Step-by-step changes to a nanobody against a LytTR-type domain

The target is the HTH LytTR-type domain-containing protein from Emticicia, and the binder is a nanobody; residues are numbered in order along each chain.

Target sequence: MRELFSEEKVSTADRISELLRDFSAEIKIQKVDLINESINWLSPIQQQQSGKSNFKNRFLVKTGNNILFKNIDEIAYFFAEDKIVYLVSVDAKQYIVDYRLEQLETLLNPHVFYRINRKFFIKIDAIQKVKQLSNNRLQLFLKPHFEQEIFISKDKVKEFKAWLDQ
Starting nanobody sequence: QVQLVESGGGSVQAGGSLRLSCAASGSFLSIQNGGWYRQAPGKQRELVAAIDGGGLAKYADFVKGRFTISRDNAKNTVYLQMNSLKPEDTAVYYCKARILLPGRPYYLASYWGQGTQVTVSS

Computed backbone of the complex, before any changes:
């Protein structure tokens, strides 16, 4: 018997992680598929109702034979590279996620996350600073740092500033 | 300064195997993700395989099942095991890594190796 059942409430995701640890992570694909099916079933409803409070709250990520969880407060931003989407956590670790950025836009709170361009989907807390350029464009600096320069085109500057000031 | 040192390239007959290695020089480095790319003459460079900090891998459709990307965090090294090699796999193979540098809080930098030639003869 596991002592965790008697002392604290655990989330469904935490309980599944514990069960997968008791068996090798490779053995319990059925339990992971059940979680994924539940998430997929809710996604179309969330797409149609922007501004709702029932947004996706965490991501499953894999570390070796283990499945870990990343809560929204652990996420800094997502980026796409070579058809791969990476979750960047606040501690600068990077995890491949099985989502396109377009899908993430429909699953995550648009007051908290903003689609910069085709490459970046960022959380407000990940903004280190915004620099105004002479050509009415903005340069965005993220934490954790990303090596490419990130710009907001001048035709999107007004929308972006409104998003920041909400 | 960080450098990526590639090794393991060379010539092999079709059906053969090669193991490429990409070691990051330096102490206290943390590879956050790694990847192997290839470029054949007259073609654009293309992703072969990528691996994240947790060891989850993604492969290009053309190499899935024959190649395996892996990593050894203690050695700061990323590997590409290439099995069942075909003449079409002939290319220069490049390692790329995103590395978290010590002493600079949350600073990630991308590095490329110099490339290593893989030649597969029929």
């Amino acid at each position: 018997m596991r002592e965790l059942f008697s002392e604290e409430k655990v989330s469904t995701a935490d309980r599944i992680s514990e069960l997968l640890r008791d068996f090798s992570a490779e053995i319990k694909i059925q339990k992971v598929d059940l979680i994924n099916e539940s998430i997929n079933w809710l996604s179309p409803i969330q797409q149609q109702q922007s501004g709702k409070s029932n947004f996706k709250n965490r991501f499953l990520v894999k570390t070796g034979n283990n499945i870990l969880f990343k809560n929204i407060d652990e996420i800094a931003y997502f980026f796409a590279e070579d058809k791969i989407v990476y979750l960047v956590s606040v501690d600068a670790k990077q995890y491949i996620v099985d989502y396109r950025l377009e899908q993430l836009e429909t699953l995550l709170n648009p007051h908290v996350f903003y689609r910069i361009n085709r490459k970046f989907f960022i959380k407000i807390d990940a903004i280190q600073k915004v620099k105004q350029l002479s050509n009415n464009r903005l340069q965005l600096f993220l934490k954790p740092h990303f090596e490419q320069e990130i710009f907001i085109s001048k035709d999107k500057v007004k929308e972006f500033k409104a998003w920041l000031d909400q | 300064q960080v450098q990526l040192v590639e090794s393991g390239g060379g010539s092999v007959q079709a059906g053969g195997s090669l193991r490429l290695s990409c070691a990051a020089s330096g102490s206290f480095l943390s590879i956050q993700n790694g990847g192997w790319y290839r470029q054949a003459p007259g073609k654009q460079r293309e992703l072969v395989a990528a691996i994240d900090g947790g060891g989850l891998a993604k492969y290009a459709d053309f190499v899935k099942g024959r190649f395996t990307i892996s990593r050894d965090n203690a050695k700061n090294t990323v590997y590409l095991q290439m099995n069942s090699l075909k003449p079409e796999d002939t290319a220069v193979y490049y390692c790329k890594a995103r590395i978290l540098l010590p002493g600079r809080p949350y600073y990630l930098a991308s590095y490329w190796g110099q490339g290593t030639q893989v030649t597969v003869s029929s």

Every structure and binding effect described here comes from computation, and none has been measured in the lab.

The first step makes two changes to the parent sequence, meaning the best design so far: D52E in CDR2 and Y106W in CDR3. Together they are predicted to impair binding, so the parent stays. Asp52's side chain hydrogen-bonds to the backbone of the target's Ile96; Glu52 still touches target Tyr95 and Ile96 but loses that bond, perhaps because its side chain is longer. Tyr106 rests against the target's Pro144, while Trp106 shifts to Asp91 and Ala92. The two effects can't be separated.

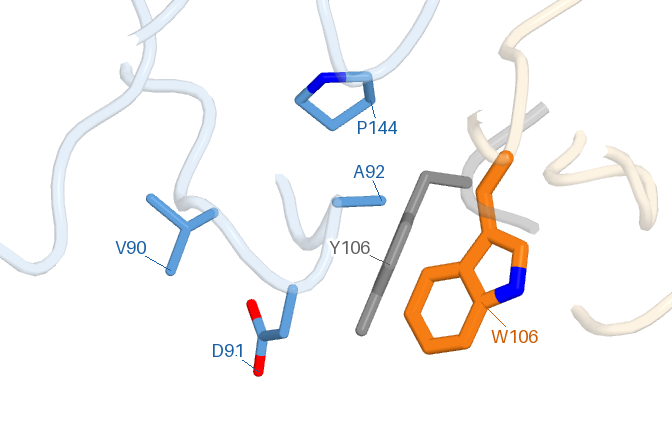
Y106W near target residues Val90, Asp91, Ala92 and Pro144, with the old side chain in gray, the new one in orange and the target in blue. Throughout, dashed lines are the polar contacts of just the one model drawn; a bond that most other predictions lack is treated as absent in the text.

The second step combines G54S and L56F in CDR2 with R98T in CDR3. Binding is expected to suffer, and the parent is kept. Arg98 forms salt bridges with the target's Glu81 and Glu147 and lies against Phe79 and Phe146. Thr98 keeps only Phe146. Ser54 gains a side-chain hydrogen bond to the backbone of target Lys62, and Phe56 holds the same neighbors as Leu56, Lys62 and Ile96. The likeliest cost is the lost positive charge, though three changes came together.

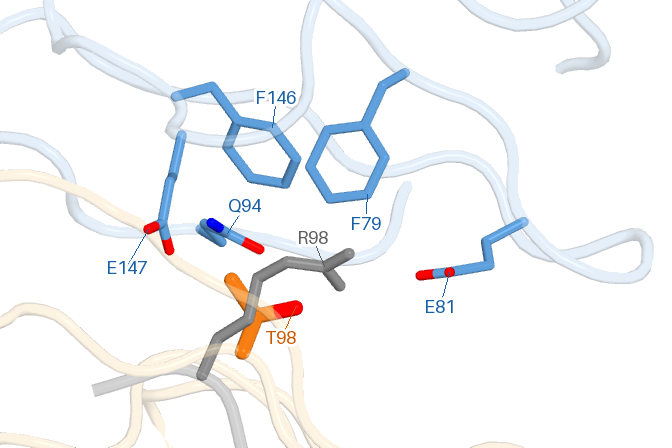
R98T near target residues Phe79, Glu81, Gln94, Phe146 and Glu147.

Next come R98S and Y107W, both in CDR3. This pair is also predicted to impair binding and is not carried forward. Trp107 stays against the target's His145, just as Tyr107 did. Ser98, however, has only a faint contact with target Gln94 and loses both salt bridges. A short, uncharged side chain probably can't replace arginine beside two acidic residues.

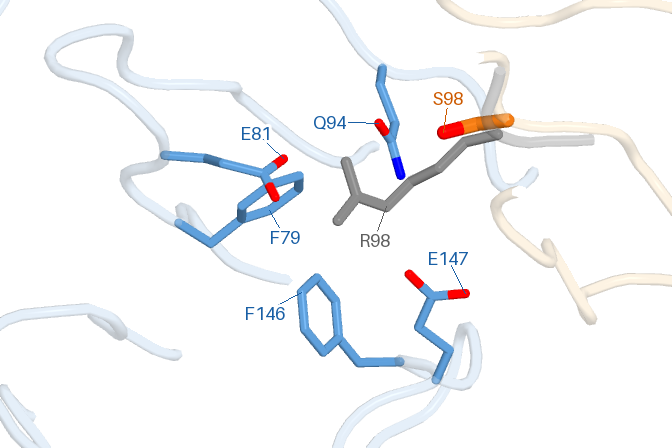
R98S near target residues Phe79, Glu81, Gln94, Phe146 and Glu147.

L100T and L108F also fall in CDR3. This step is predicted to improve binding, and both changes enter the parent sequence. Leu108 touches only the target's Gln94, whereas Phe108 reaches Val88, Ala92, Gln94 and Pro144. Thr100 gives up Leu100's contact with Ala92. The larger aromatic ring plausibly accounts for the gain by covering more of this partly greasy patch, but the pair was tested as one.

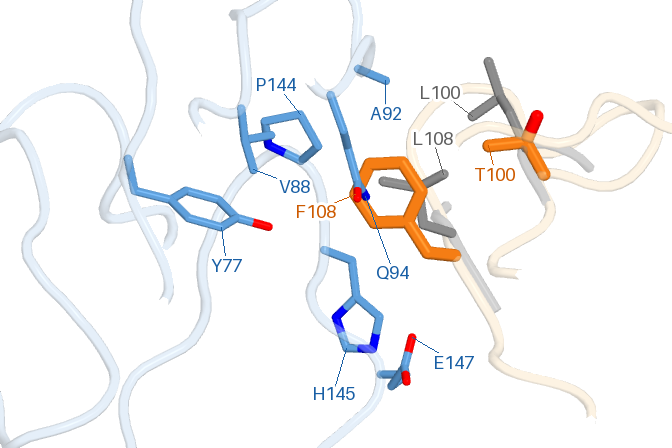
L108F and L100T near target residues Tyr77, Val88, Ala92, Gln94, Pro144, His145 and Glu147.

The following step tries Q32E in CDR1 with D52M in CDR2, and the pair is expected to hurt binding badly, leaving the parent unchanged. On paper Glu32 looks attractive, since it forms a salt bridge with the target's Lys93. Met52 also touches more residues than Asp52 did: Tyr86, Gln94, Tyr95 and Ile96. What disappears is Asp52's hydrogen bond to the Ile96 backbone, which methionine's nonpolar side chain can't supply. That loss may outweigh the gains, though the contacts alone don't explain so large a drop.

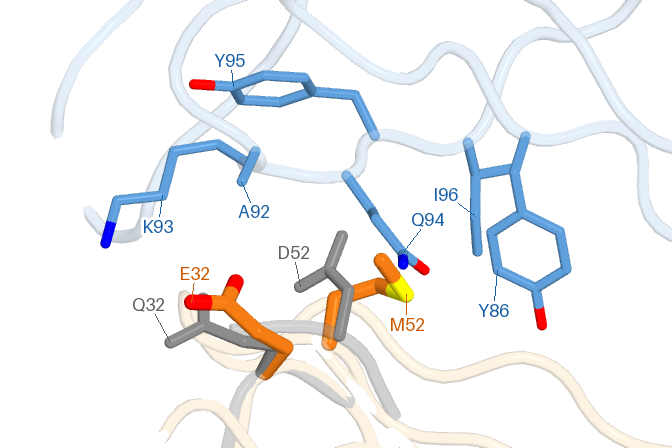
D52M and Q32E near target residues Tyr86, Ala92, Lys93, Gln94, Tyr95 and Ile96, with the old binder laid onto the new pose.

Y106L and S110A, both in CDR3, come next. They are predicted to improve binding and are carried forward. In the parent, Tyr106 now sits against the target's Asp91, Ala92 and Pro144. Leu106 trades Ala92 for Lys143 and keeps the backbone hydrogen bond with His145. Ala110 loses Ser110's hydrogen bond to Glu147 but still touches that residue. A compact nonpolar side chain may suit the spot beside Pro144, though neither change was tested alone.

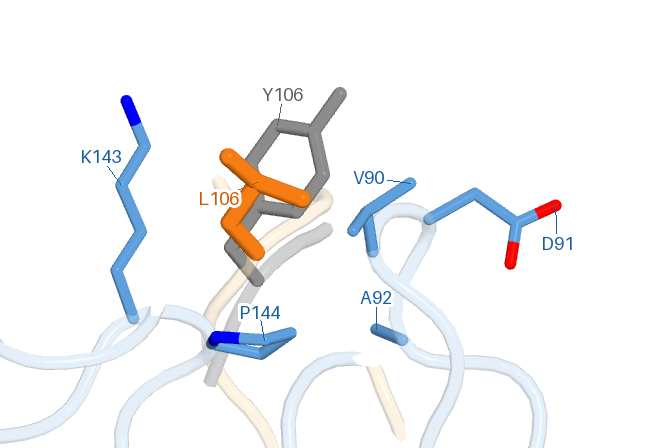
Y106L near target residues Val90, Asp91, Ala92, Lys143 and Pro144.

Q32Y in CDR1 and R98D in CDR3 form the next step, which is predicted to impair binding severely. The parent stands. The model can't place this variant on the target with confidence, so its new contacts can't be read. Still, Asp98 puts a negative charge where Arg98 had faced the target's Glu81 and Glu147, and repulsion between like charges is a reasonable suspect. Tyr32's share is unknown.

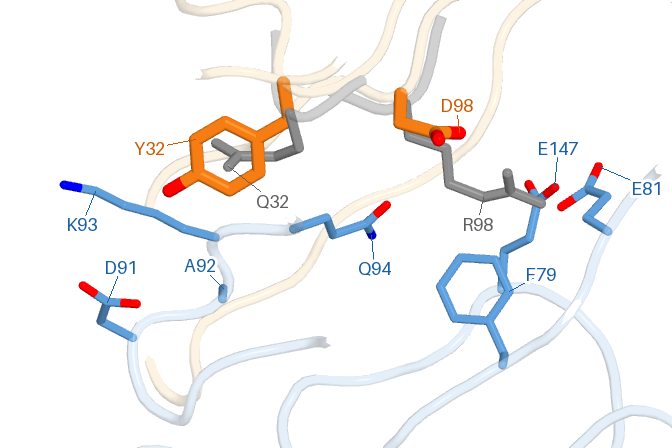
R98D and Q32Y near target residues Phe79, Glu81, Asp91, Ala92, Lys93, Gln94 and Glu147.

With N33L in CDR1 and A109H in CDR3, predicted binding is about the same, and the parent is retained. Asn33 touches the target's Tyr86 and hydrogen-bonds to Gln94; Leu33 keeps the first contact and loses the second. Position 109 lies at the edge, and His109 meets Glu147 as faintly as Ala109 did. Phe108 regains contact with target Val88 and Ala92, which may offset the lost hydrogen bond.

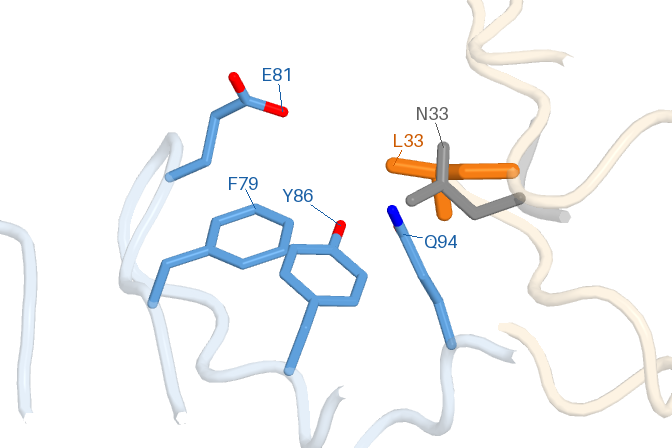
N33L near target residues Phe79, Glu81, Tyr86 and Gln94.

G53I in CDR2 and F108L in CDR3 leave the prediction essentially unmoved, so neither is adopted. Ile53 keeps the backbone hydrogen bond with the target's Gln94 and adds contact with Tyr95. Leu108 gives up Pro144 and Phe146, but touches Ala92 and Gln94 and gains a backbone hydrogen bond with His145. Leucine is smaller than phenylalanine yet still nonpolar, so the gains and losses may simply balance.

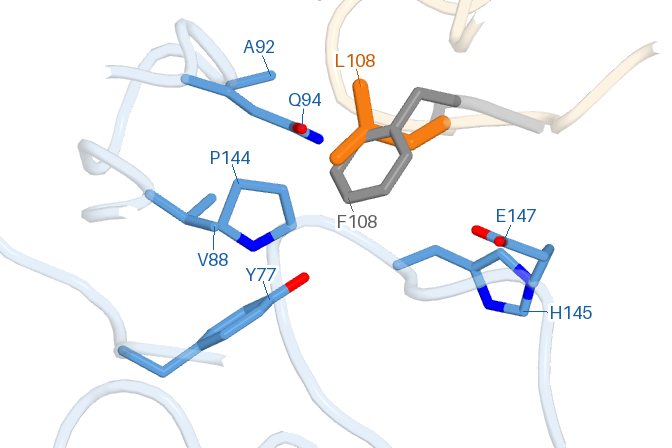
F108L near target residues Tyr77, Val88, Ala92, Gln94, Pro144, His145 and Glu147.

Three changes follow: L56A in CDR2, with I99V and A109Y in CDR3. The trio is predicted to improve binding and becomes part of the parent sequence. The contacts at the changed positions don't explain why. Ala56 keeps only a light touch on the target's Ile96, where Leu56 had also met Lys62. Residue 99 has no steady contact before or after, and Tyr109 still only grazes Glu147. Nearby, Phe108 regains Val88 and Ala92 and forms a backbone hydrogen bond with His145, so a better-settled CDR3 is possible.

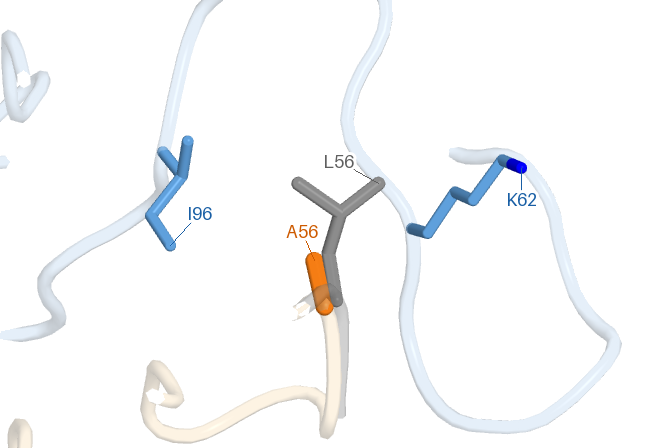
L56A near target residues Lys62 and Ile96.

T100K and L106F return to CDR3, and the pair is expected to hurt binding, so the parent is kept. Lys100 gains a side-chain hydrogen bond to the backbone of the target's Ala92. Phe106 still meets Lys143 and Pro144 but loses Asp91, and unchanged Phe108 loses Phe146. The bulkier ring at 106 may fit less well than leucine, but the lysine could equally be at fault.

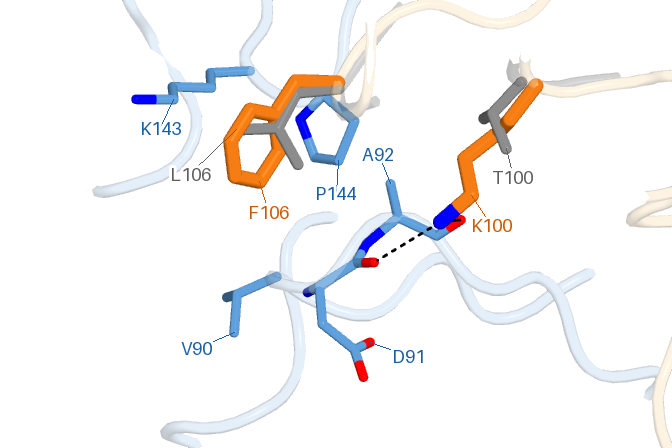
L106F and T100K near target residues Val90, Asp91, Ala92, Lys143 and Pro144.

Y107N and F108Y, neighbors in CDR3, come out about level with the parent, which remains in place. Asn107 nearly loses the contact with the target's His145 that Tyr107 had. Tyr108 keeps all of Phe108's contacts and adds hydrogen bonds to Gln94 and to the backbone of Ala92. Its extra polar group may compensate for what is lost next door.

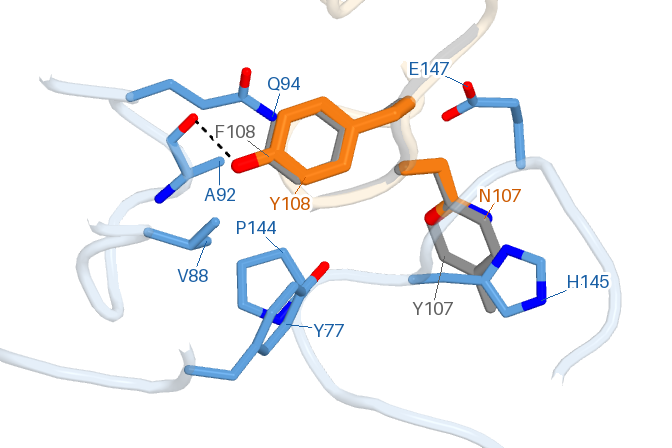
F108Y and Y107N near target residues Tyr77, Val88, Ala92, Gln94, Pro144, His145 and Glu147.

A56G and A57V, both in CDR2, make no real difference to predicted binding and are not carried forward. Gly56 and Val57 touch the target only lightly, around Ile96, much as the two alanines did. Lys58 loses its contact with Ile96. Small swaps where contact is already thin would be expected to matter little.

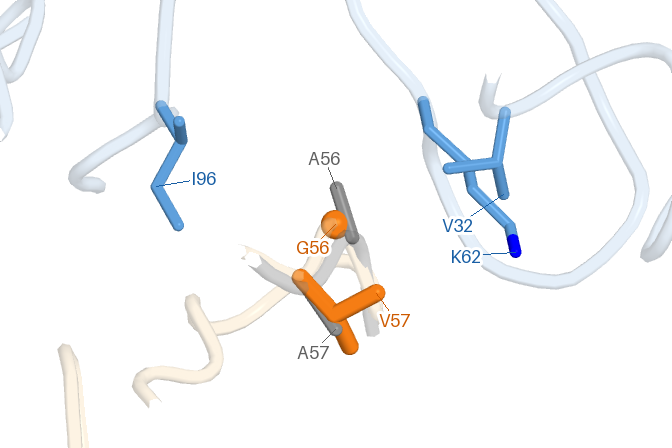
A56G and A57V near target residues Val32, Lys62 and Ile96, with the old binder laid onto the new pose.

G54P in CDR2 and F108P in CDR3 are predicted to impair binding, and the parent stays. Pro54 keeps Gly54's backbone hydrogen bond with the target's Gly64 and adds contacts with Thr63 and Tyr95. Pro108 fares differently: the broad contact Phe108 made with Val88, Ala92, Gln94, Pro144 and Phe146 shrinks to light touches, and the backbone hydrogen bond with His145 goes. Losing the large aromatic side chain is the more likely cause.

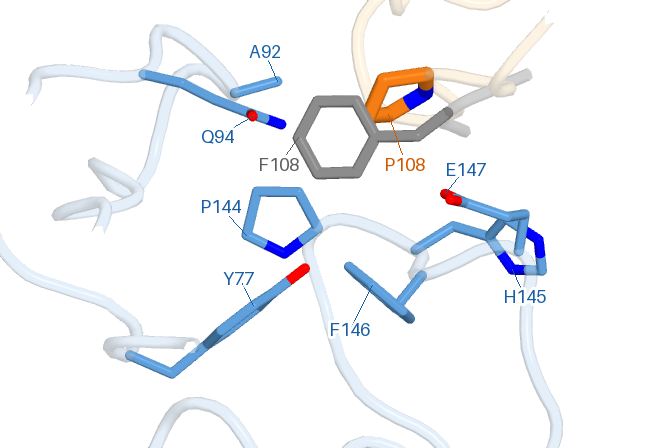
F108P near target residues Tyr77, Ala92, Gln94, Pro144, His145, Phe146 and Glu147.

Q32N in CDR1 and R98W in CDR3 are likewise expected to hurt binding and are set aside. Asn32, one carbon shorter than Gln32, loses the target's Lys93 but keeps Gln94. Trp98 hydrogen-bonds to Glu81 and touches Gln94 and Phe146, yet both of Arg98's salt bridges are gone. Aromatic bulk apparently doesn't make up for the missing positive charge.

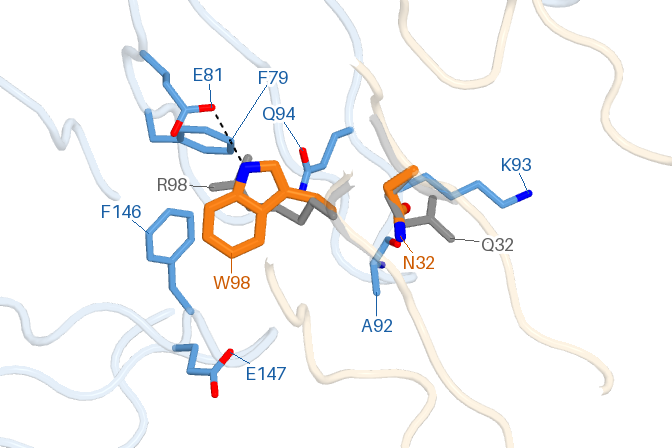
R98W and Q32N near target residues Phe79, Glu81, Ala92, Lys93, Gln94, Phe146 and Glu147.

G53Q in CDR2 and R98G in CDR3 are predicted to weaken binding greatly, so the parent sequence is unchanged. Gln53 gains contact with the target's Lys93. Gly98, with no side chain to offer, has no steady contact at all, and Leu106 loses Lys143 and Pro144 as well. Removing arginine's charge and reach together probably does most of the damage.

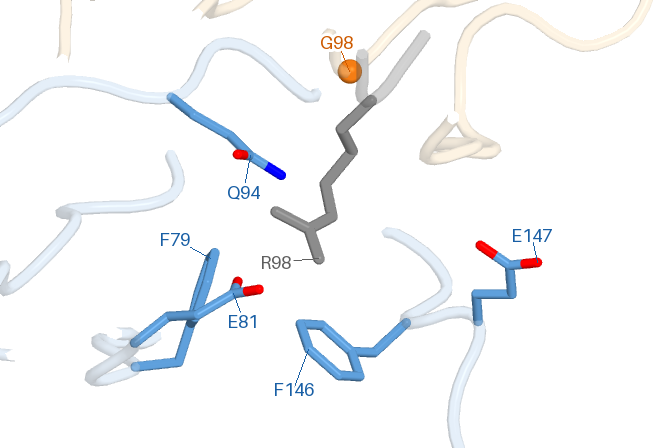
R98G near target residues Phe79, Glu81, Gln94, Phe146 and Glu147.

The best design overall is therefore the parent sequence left by the step with L56A, I99V and A109Y, which also carries L100T, L108F, Y106L and S110A. It is predicted to bind far better than the starting nanobody.

Final nanobody sequence: QVQLVESGGGSVQAGGSLRLSCAASGSFLSIQNGGWYRQAPGKQRELVAAIDGGGAAKYADFVKGRFTISRDNAKNTVYLQMNSLKPEDTAVYYCKARVTLPGRPLYFYAYWGQGTQVTVSS

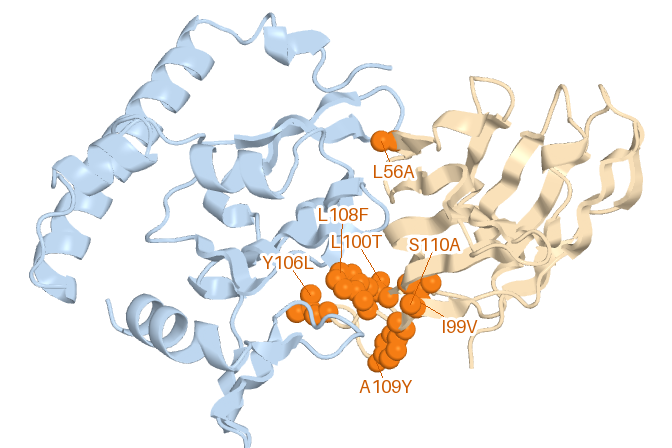
The whole final complex, with the target in pale blue, the binder in pale orange, and the side chains that differ from the start as orange spheres.

What does this target want from a binder? Above all, the predictions favor a long, positively charged side chain at position 98, between the target's Glu81 and Glu147. Threonine, serine, aspartate, tryptophan and glycine all came out worse there, though each had a partner change. Lys96, never varied, adds a second salt bridge to Glu81.

Position 108 favors a sizeable, largely nonpolar side chain against Val88, Ala92, Gln94, Pro144 and Phe146. Phenylalanine, tyrosine and leucine all look workable; proline is best avoided. At 106, leucine beside Pro144 appears in a better design, while tryptophan and phenylalanine appear in worse ones.

In CDR2, Asp52 seems worth keeping for its hydrogen bond to the Ile96 backbone, since both glutamate and methionine lost it in weaker variants. Glycine at 54 is the safer choice, as serine and proline each came with a decline, although other changes may be to blame. Position 56 tolerates small residues, and filling it with phenylalanine brought no visible gain in contacts. Asn33 and Tyr107 seem open to some change. Because nearly every lesson rests on changes made together, testing them singly would be the natural way to firm them up.